Client: Which surface of this Lactobacillaceae XkdN-like protein does the nanobody cover?

Target: MTTSIEAFLAPNVTPIENAEVNFDRFKAPFIVKPLSQAEAETIRKANMKREKNKLGGTTAQLNQNGYVDGLILAAVVQPDLNNADLQKSYGTPGKPLDTLRAMLLAGEYAELGNQVQKVSGFDEEEDVDEVAEDVKN

Starting nanobody: QVQLQESGGGLVQAGGSLRLSCAASGSPFFFYHMTWYRQAPGKQREWVATMNFNGKTRYASSVEGRFTLSRDNAKNTVYLQMNSLKPEDTAVYYCNLKIFGFKYWGQGTQVTVSS

Consultant: A mostly helical face, around target Val68 and Gln117, and the loop bearing Phe122. All structures and effects here are predictions, untested by experiment. Numbering is sequential along each chain, not by an antibody scheme. The parent is the best design so far.

Client: What do Lys98→Asn and Phe100→Lys do in the binder's CDR3?

Consultant: Lys98 grazes target Glu125, while Phe100 nestles among Val68, Leu71, Ile72, Val116, Gln117 and Phe122. Predicted affinity is far lower. No reliable pose emerges, plausibly because a charge suits that greasy pocket poorly.

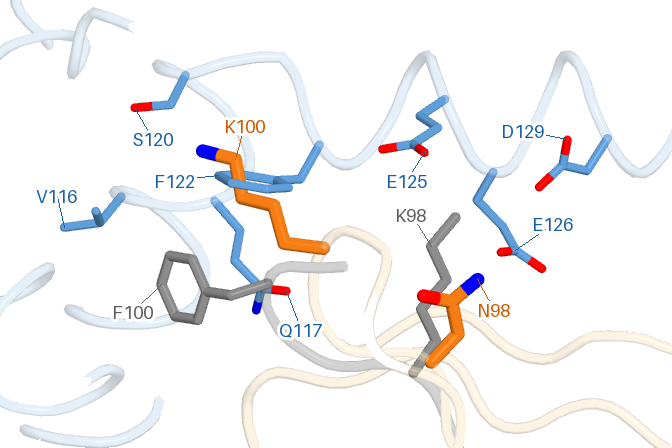
Phe100→Lys and Lys98→Asn overlaid on the parent's pose near target Val116, Phe122 and Glu125, with old side chains gray, new ones orange and target residues blue. Here and below, any dashes link polar atoms that lie close in one sampled model; some don't hold up in repeat predictions, and the text doesn't count them.

Client: And Phe31→Val in CDR1, Phe53→Tyr in CDR2 and Gly101→Asp?

Consultant: Phe31 lies against target Val68, Ile72, Ala110, Gly113 and Asn114, and Phe53 against Asn114, Gln117, Lys118 and Asp123. Gly101 skims Phe122. Predicted binding is essentially unchanged. The pose shifts, and Asp101's salt bridge to target Arg44 may offset reduced packing by Val31 and Tyr53.

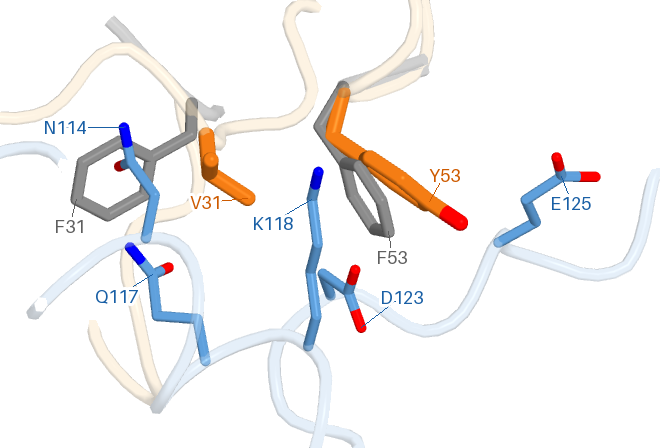
Phe31→Val and Phe53→Tyr, overlaid in the new pose, near target Asn114, Lys118 and Asp123.

Client: What about Phe31→Met, His33→Asn and Phe102→Leu?

Consultant: Phe31 sits as before, His33 brushes target Gln117, Asp123 and Glu126, and Phe102 meets Leu62 and Tyr67. This mutant scores above the parent and replaces it. Met31 reaches target Tyr109, Leu102 meets Gln64 and Tyr67, and Asn33 contributes little contact. Flexible methionine may fit the helices better, though no substitution is isolated.

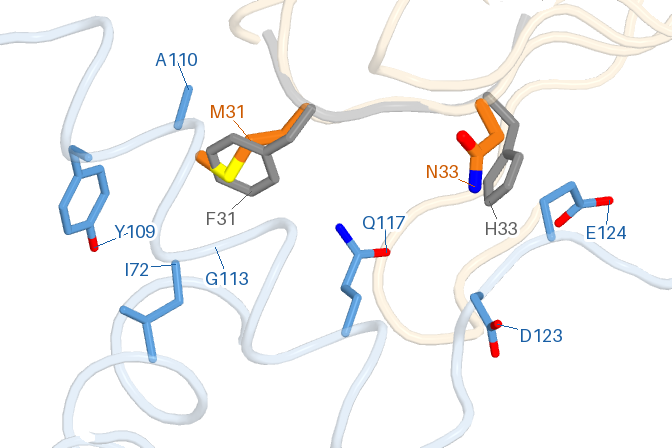
Phe31→Met and His33→Asn near target Ile72, Tyr109 and Glu124.

Client: How do Pro28→Phe and Arg58→Gln fare?

Consultant: Pro28 has no stable partner, and Arg58 only grazes target Glu125 and Asp127. The pair is predicted to improve binding and is carried forward. Phe28 covers target Asn65, Val68 and Asp69 while Gln58 is free, so added packing is the likelier cause.

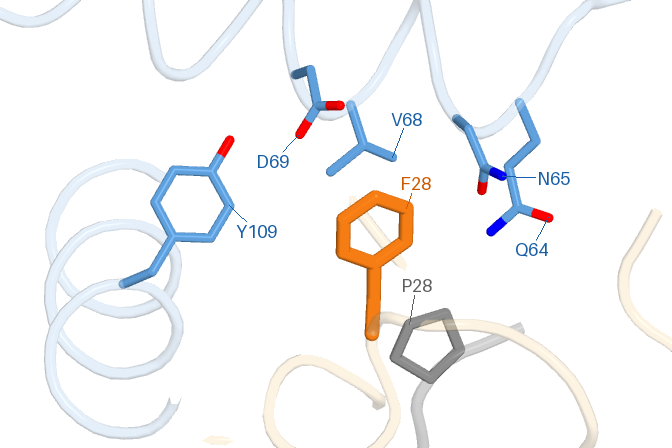
Pro28→Phe beside target Asn65, Val68 and Asp69.

Client: Suppose we take Ile99→Tyr with Phe100→Thr?

Consultant: Ile99 rests on target Val68, beside Phe100 in its pocket. The mutant scores far below the parent. Its placement is uncertain; threonine is probably too small for the pocket, and tyrosine may crowd its rim.

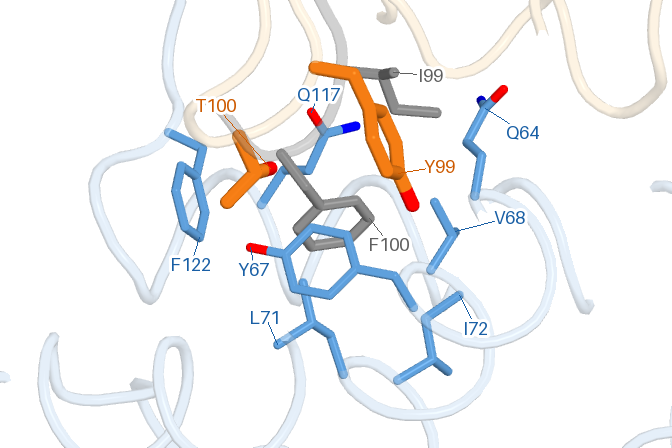
Ile99→Tyr and Phe100→Thr overlaid on the parent's pose near target Val68, Leu71 and Phe122.

Client: And Asn33→Pro with Asn52→Ser?

Consultant: Asn33 skims target residues Phe122 to Glu124, and Asn52 has no lasting contact. Predicted binding is reduced. Neither replacement engages, the pose moves, and binder Met31 leaves target Ile72, suggesting disturbed loop shape.

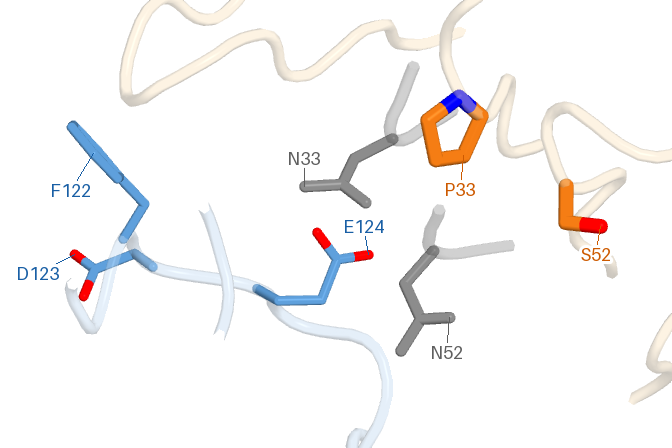
Asn33→Pro and Asn52→Ser near target Phe122, Asp123 and Glu124.

Client: What happens with Phe30→Leu and Asn54→Asp?

Consultant: Phe30 touches target Ala110, its backbone hydrogen-bonding to Asn114; Asn54 is unengaged. Predicted affinity is higher, making this the parent. Leu30 keeps those contacts and Asp54 adds none, but binder Phe100 gains packing on target Gly113 and a backbone hydrogen bond to Tyr67. The benefit may be indirect, through better seating.

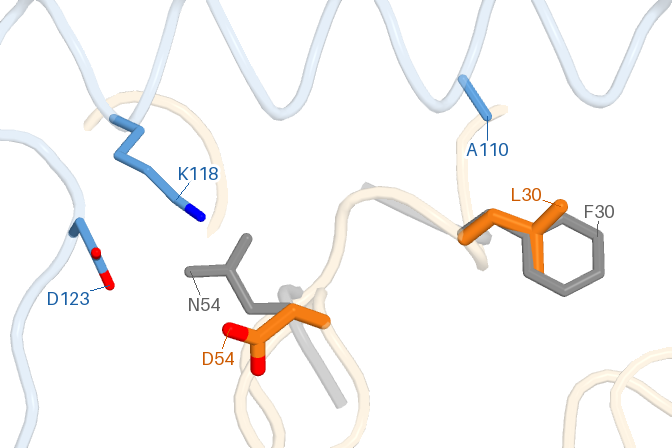
Phe30→Leu and Asn54→Asp near target Ala110, Lys118 and Asp123.

Client: How about Ser27→Asn, Asn52→Leu and Phe53→Leu?

Consultant: Of these, only Phe53 holds the target, from Asn114 to Asp123. Together they are predicted to impair binding. Asn27 hydrogen-bonds to target Asn65 and Leu52 grazes Asp123, but Leu53 loses Lys118. Backbone hydrogen bonds from binder Val2 to target Gln64 and from Phe100 to Tyr67 also disappear, perhaps outweighing the gain.

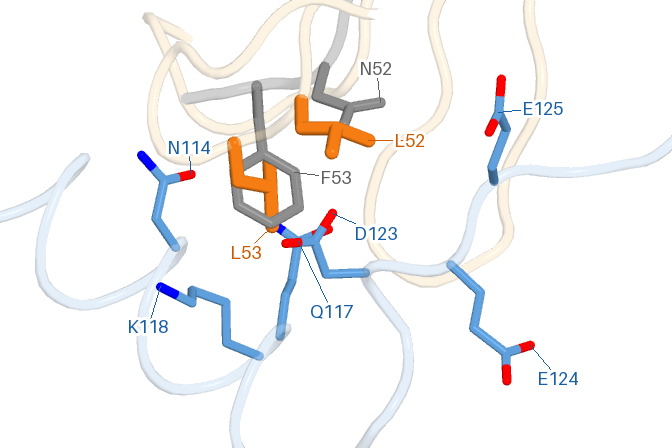
Phe53→Leu and Asn52→Leu near target Asn114, Lys118 and Asp123.

Client: And Asn52→Lys with Phe100→Leu?

Consultant: Asn52 is unengaged, while Phe100 fills the pocket. The mutant scores below the parent. Lys52 just reaches target Asp123. Leu100 keeps its backbone hydrogen bonds but loses Ile72, Gly113 and Val116, so being hydrophobic seems insufficient without the ring's reach.

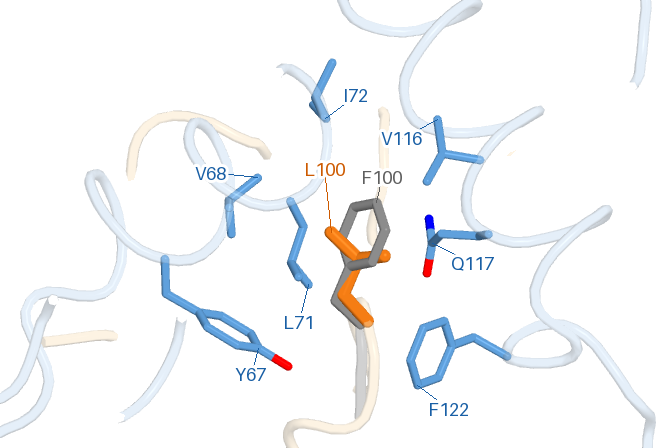
Phe100→Leu among target Leu71, Ile72, Val116 and Phe122.

Client: What of Phe28→Glu, Phe100→Ile and Lys103→His?

Consultant: Phe28 covers target Asn65 and Val68, Phe100 occupies the pocket, and Lys103 has no steady partner. Predicted binding is sharply reduced. With no dependable pose, I can only suspect the loss of both rings, plus a charge beside target Val68.

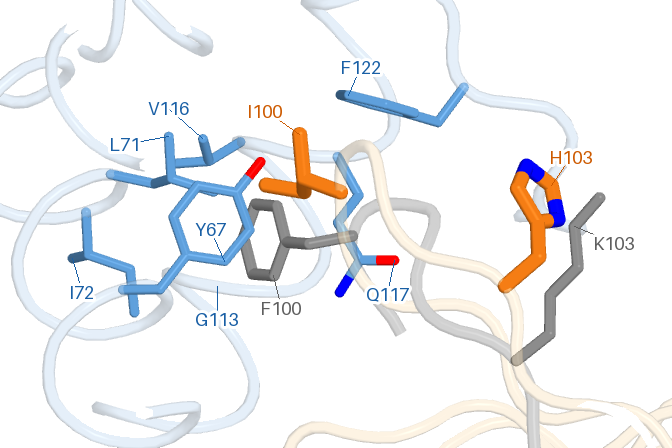
Phe100→Ile and Lys103→His, shown with target Tyr67, Leu71 and Phe122.

Client: What follows from Phe100→Arg and Leu102→Ile?

Consultant: Beside the pocket-filling Phe100, Leu102 leans on target Leu62 and Tyr67. The pair is predicted to impair binding severely. The complex has no convincing arrangement; burying arginine's charge looks costlier than swapping leucine for its isomer.

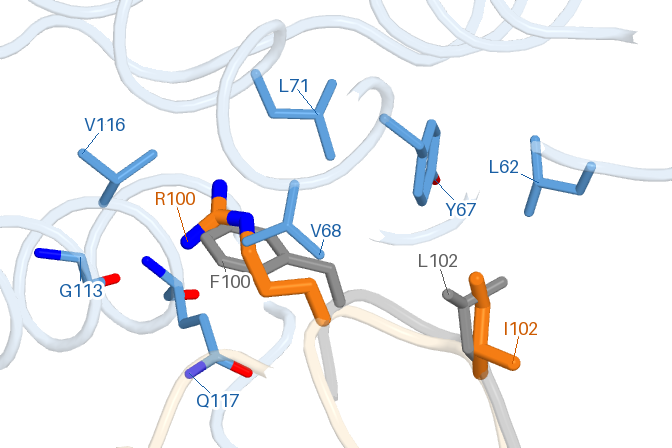
Phe100→Arg and Leu102→Ile overlaid on the parent's pose near target Leu62, Tyr67 and Val116.

Client: And Phe28→Leu with Asn96→Lys?

Consultant: Phe28 lies on target Asn65 and Val68; Asn96 holds nothing. The mutant scores about level, so the parent stays. Leu28 keeps both partners and Lys96 merely brushes target Asp127, suggesting that position 28 needs no aromatic ring.

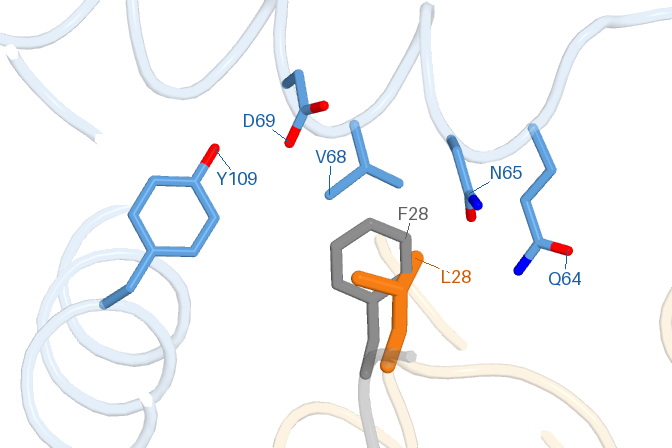
Phe28→Leu beside target Asn65 and Val68.

Client: How does Phe53→Leu do alongside Gly101→Ala?

Consultant: Phe53 spans target Asn114, Gln117, Lys118 and Asp123, and Gly101 skims Phe122. Predicted affinity hardly moves, and the parent is kept. Ala101 makes only glancing contact. Leu53 again loses Lys118, and the same backbone hydrogen bonds to target Gln64 and Tyr67 vanish, so these losses alone don't explain the earlier Leu53 mutant's decline.

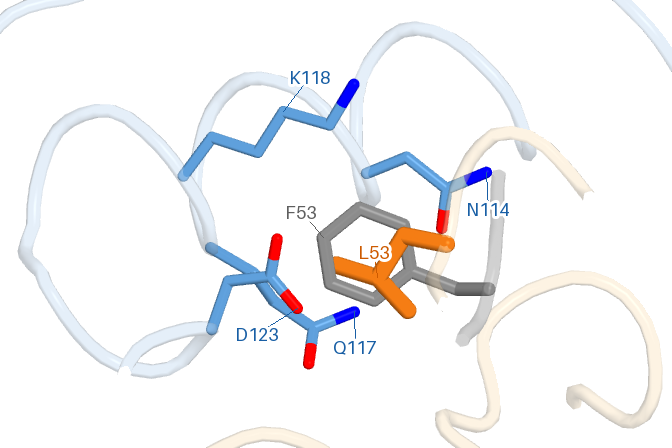
Phe53→Leu near target Asn114, Gln117, Lys118 and Asp123.

Client: What about Met31→Tyr, Phe53→Asn and Phe100→Tyr?

Consultant: Met31 contacts target Ile72, Tyr109, Ala110 and Gly113, with both phenylalanines seated as before. Predicted affinity is much lower. Tyr31 retains only Ala110, and Asn53 trades packing for hydrogen bonds to Asn114 and Asp123. Tyr100 bonds to the backbone of Gly113 but loses Ile72 and Val116. Polar bonds apparently cannot repay that much lost packing.

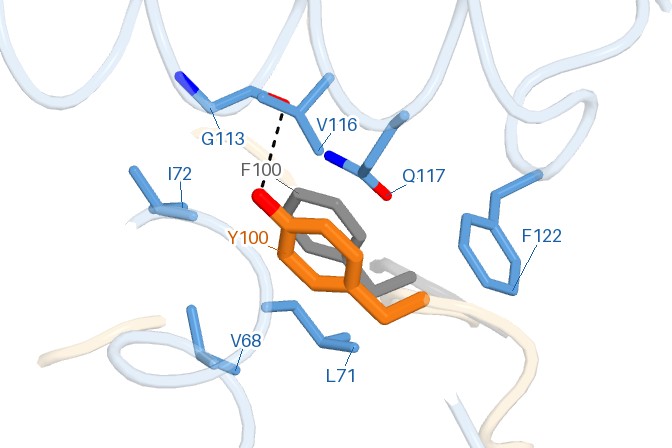
Phe100→Tyr among target Ile72, Gly113 and Val116.

Client: And Asn52→Ile with Lys103→Tyr?

Consultant: Neither original residue steadily touches the target. Predicted binding is reduced. Ile52 meets target Glu125, Tyr103 finds nothing, and binder Phe100 loses target Gly113. Every mutant replacing Asn52 has declined, so it may support CDR2's shape, although it never changes alone.

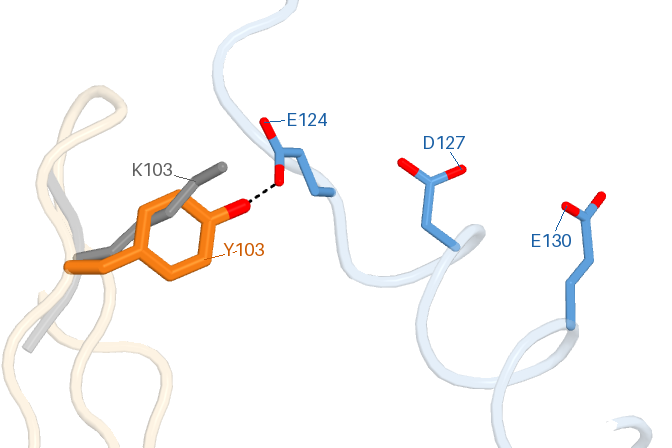
Lys103→Tyr, shown with target Glu124, Asp127 and Glu130.

Client: What do Leu30→Ile, Ile99→Ala and Lys103→Arg do?

Consultant: Leu30 engages target Ala110 and Asn114, Ile99 rests on Val68, and Lys103 is free. This combination scores below the parent. Ile30 loses the hydrogen bond to Asn114 and Ala99 leaves Val68, losses that Arg103's faint contact with target Val131 and Asp134 probably cannot offset.

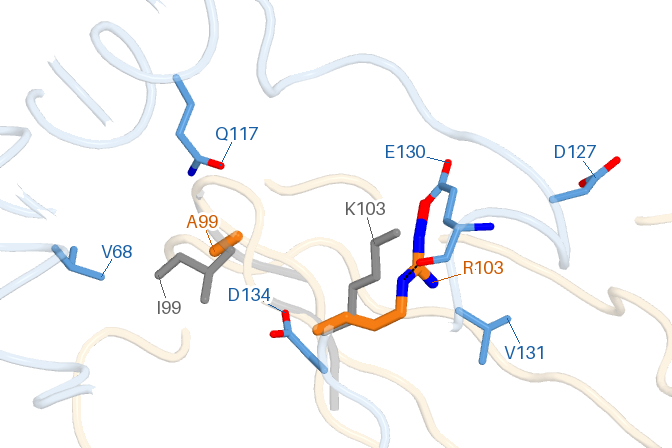
Ile99→Ala and Lys103→Arg near target Val68, Val131 and Asp134.

Client: And Phe53→Val, Phe100→Ile and Tyr104→Asp?

Consultant: The phenylalanines hold their usual sites, and Tyr104 packs against and hydrogen-bonds to target Gln64. Predicted binding is greatly reduced. Val53 hardly reaches the target, Asp104 disengages, and Ile100 misses Ile72, Gly113 and Val116. Shrinking these side chains together likely strips too much contact.

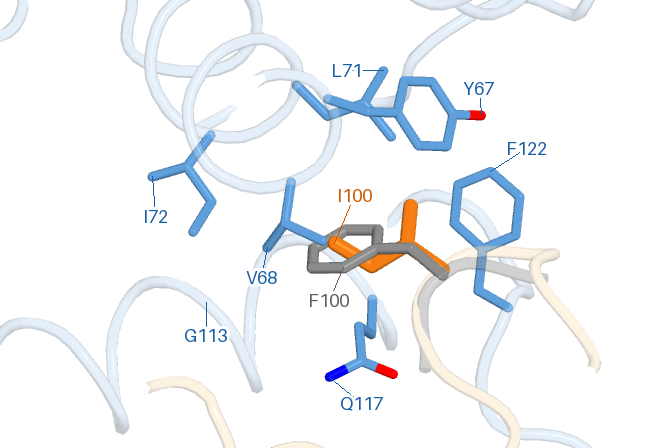
Phe100→Ile among target Val68, Leu71, Ile72 and Phe122.

Client: How about Met31→Phe, Ile99→Phe and Leu102→Arg?

Consultant: Met31 lies between target Ile72 and Ala110, Ile99 on Val68, and Leu102 on Leu62 and Tyr67. The mutant scores far below the parent. No trustworthy pose results. The starting design accommodates Phe31, so crowding at 99 or charge at 102 seems more suspect.

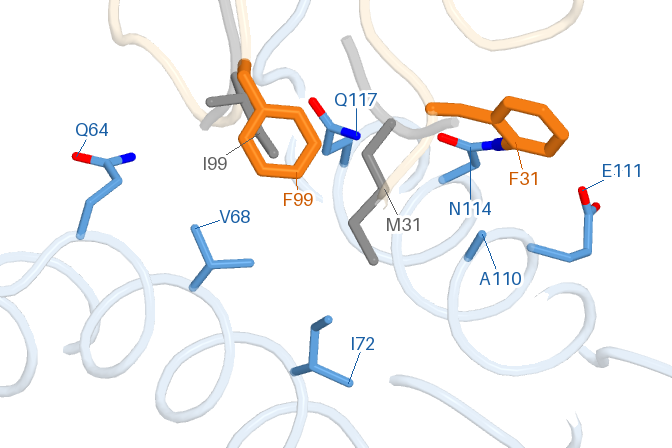
Met31→Phe and Ile99→Phe near target Val68, Ile72 and Ala110.

Client: Which design is best overall?

Consultant: The one carrying Pro28→Phe, Phe30→Leu, Phe31→Met, His33→Asn, Asn54→Asp, Arg58→Gln and Phe102→Leu. Its predicted affinity is far higher than the starting design's, with a confidently modelled interface.

Its sequence: QVQLQESGGGLVQAGGSLRLSCAASGSFFLMYNMTWYRQAPGKQREWVATMNFDGKTQYASSVEGRFTLSRDNAKNTVYLQMNSLKPEDTAVYYCNLKIFGLKYWGQGTQVTVSS

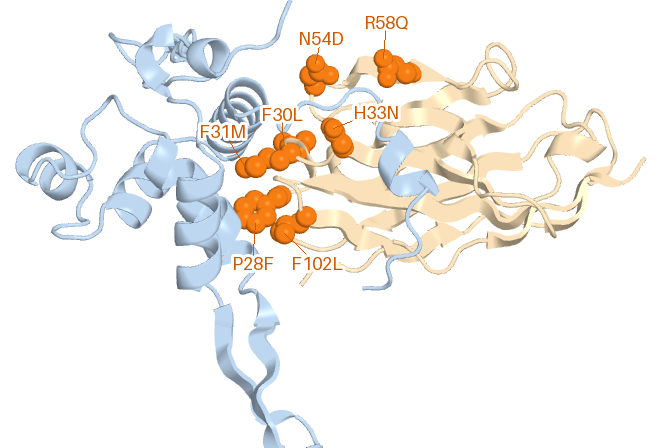
The whole final complex, with the target pale blue, the binder pale orange and side chains differing from the start as orange spheres.

Client: So what does this target want from a binder?

Consultant: The predictions favor Phe100 in the hydrophobic pocket lined by target Leu71, Ile72, Val116 and Phe122. Every mutant replacing it scores lower, though always with other substitutions present. Around it they favor hydrophobic side chains on the binder: phenylalanine or leucine at 28 and 53, leucine at 30 and 102, methionine at 31 and isoleucine at 99. Tyr104 supplies packing and a hydrogen bond at target Gln64.

They disfavor charged or smaller residues at binder position 100, aromatic bulk or alanine at 99, replacing Asn52, and giving up broad packing for polar bonds.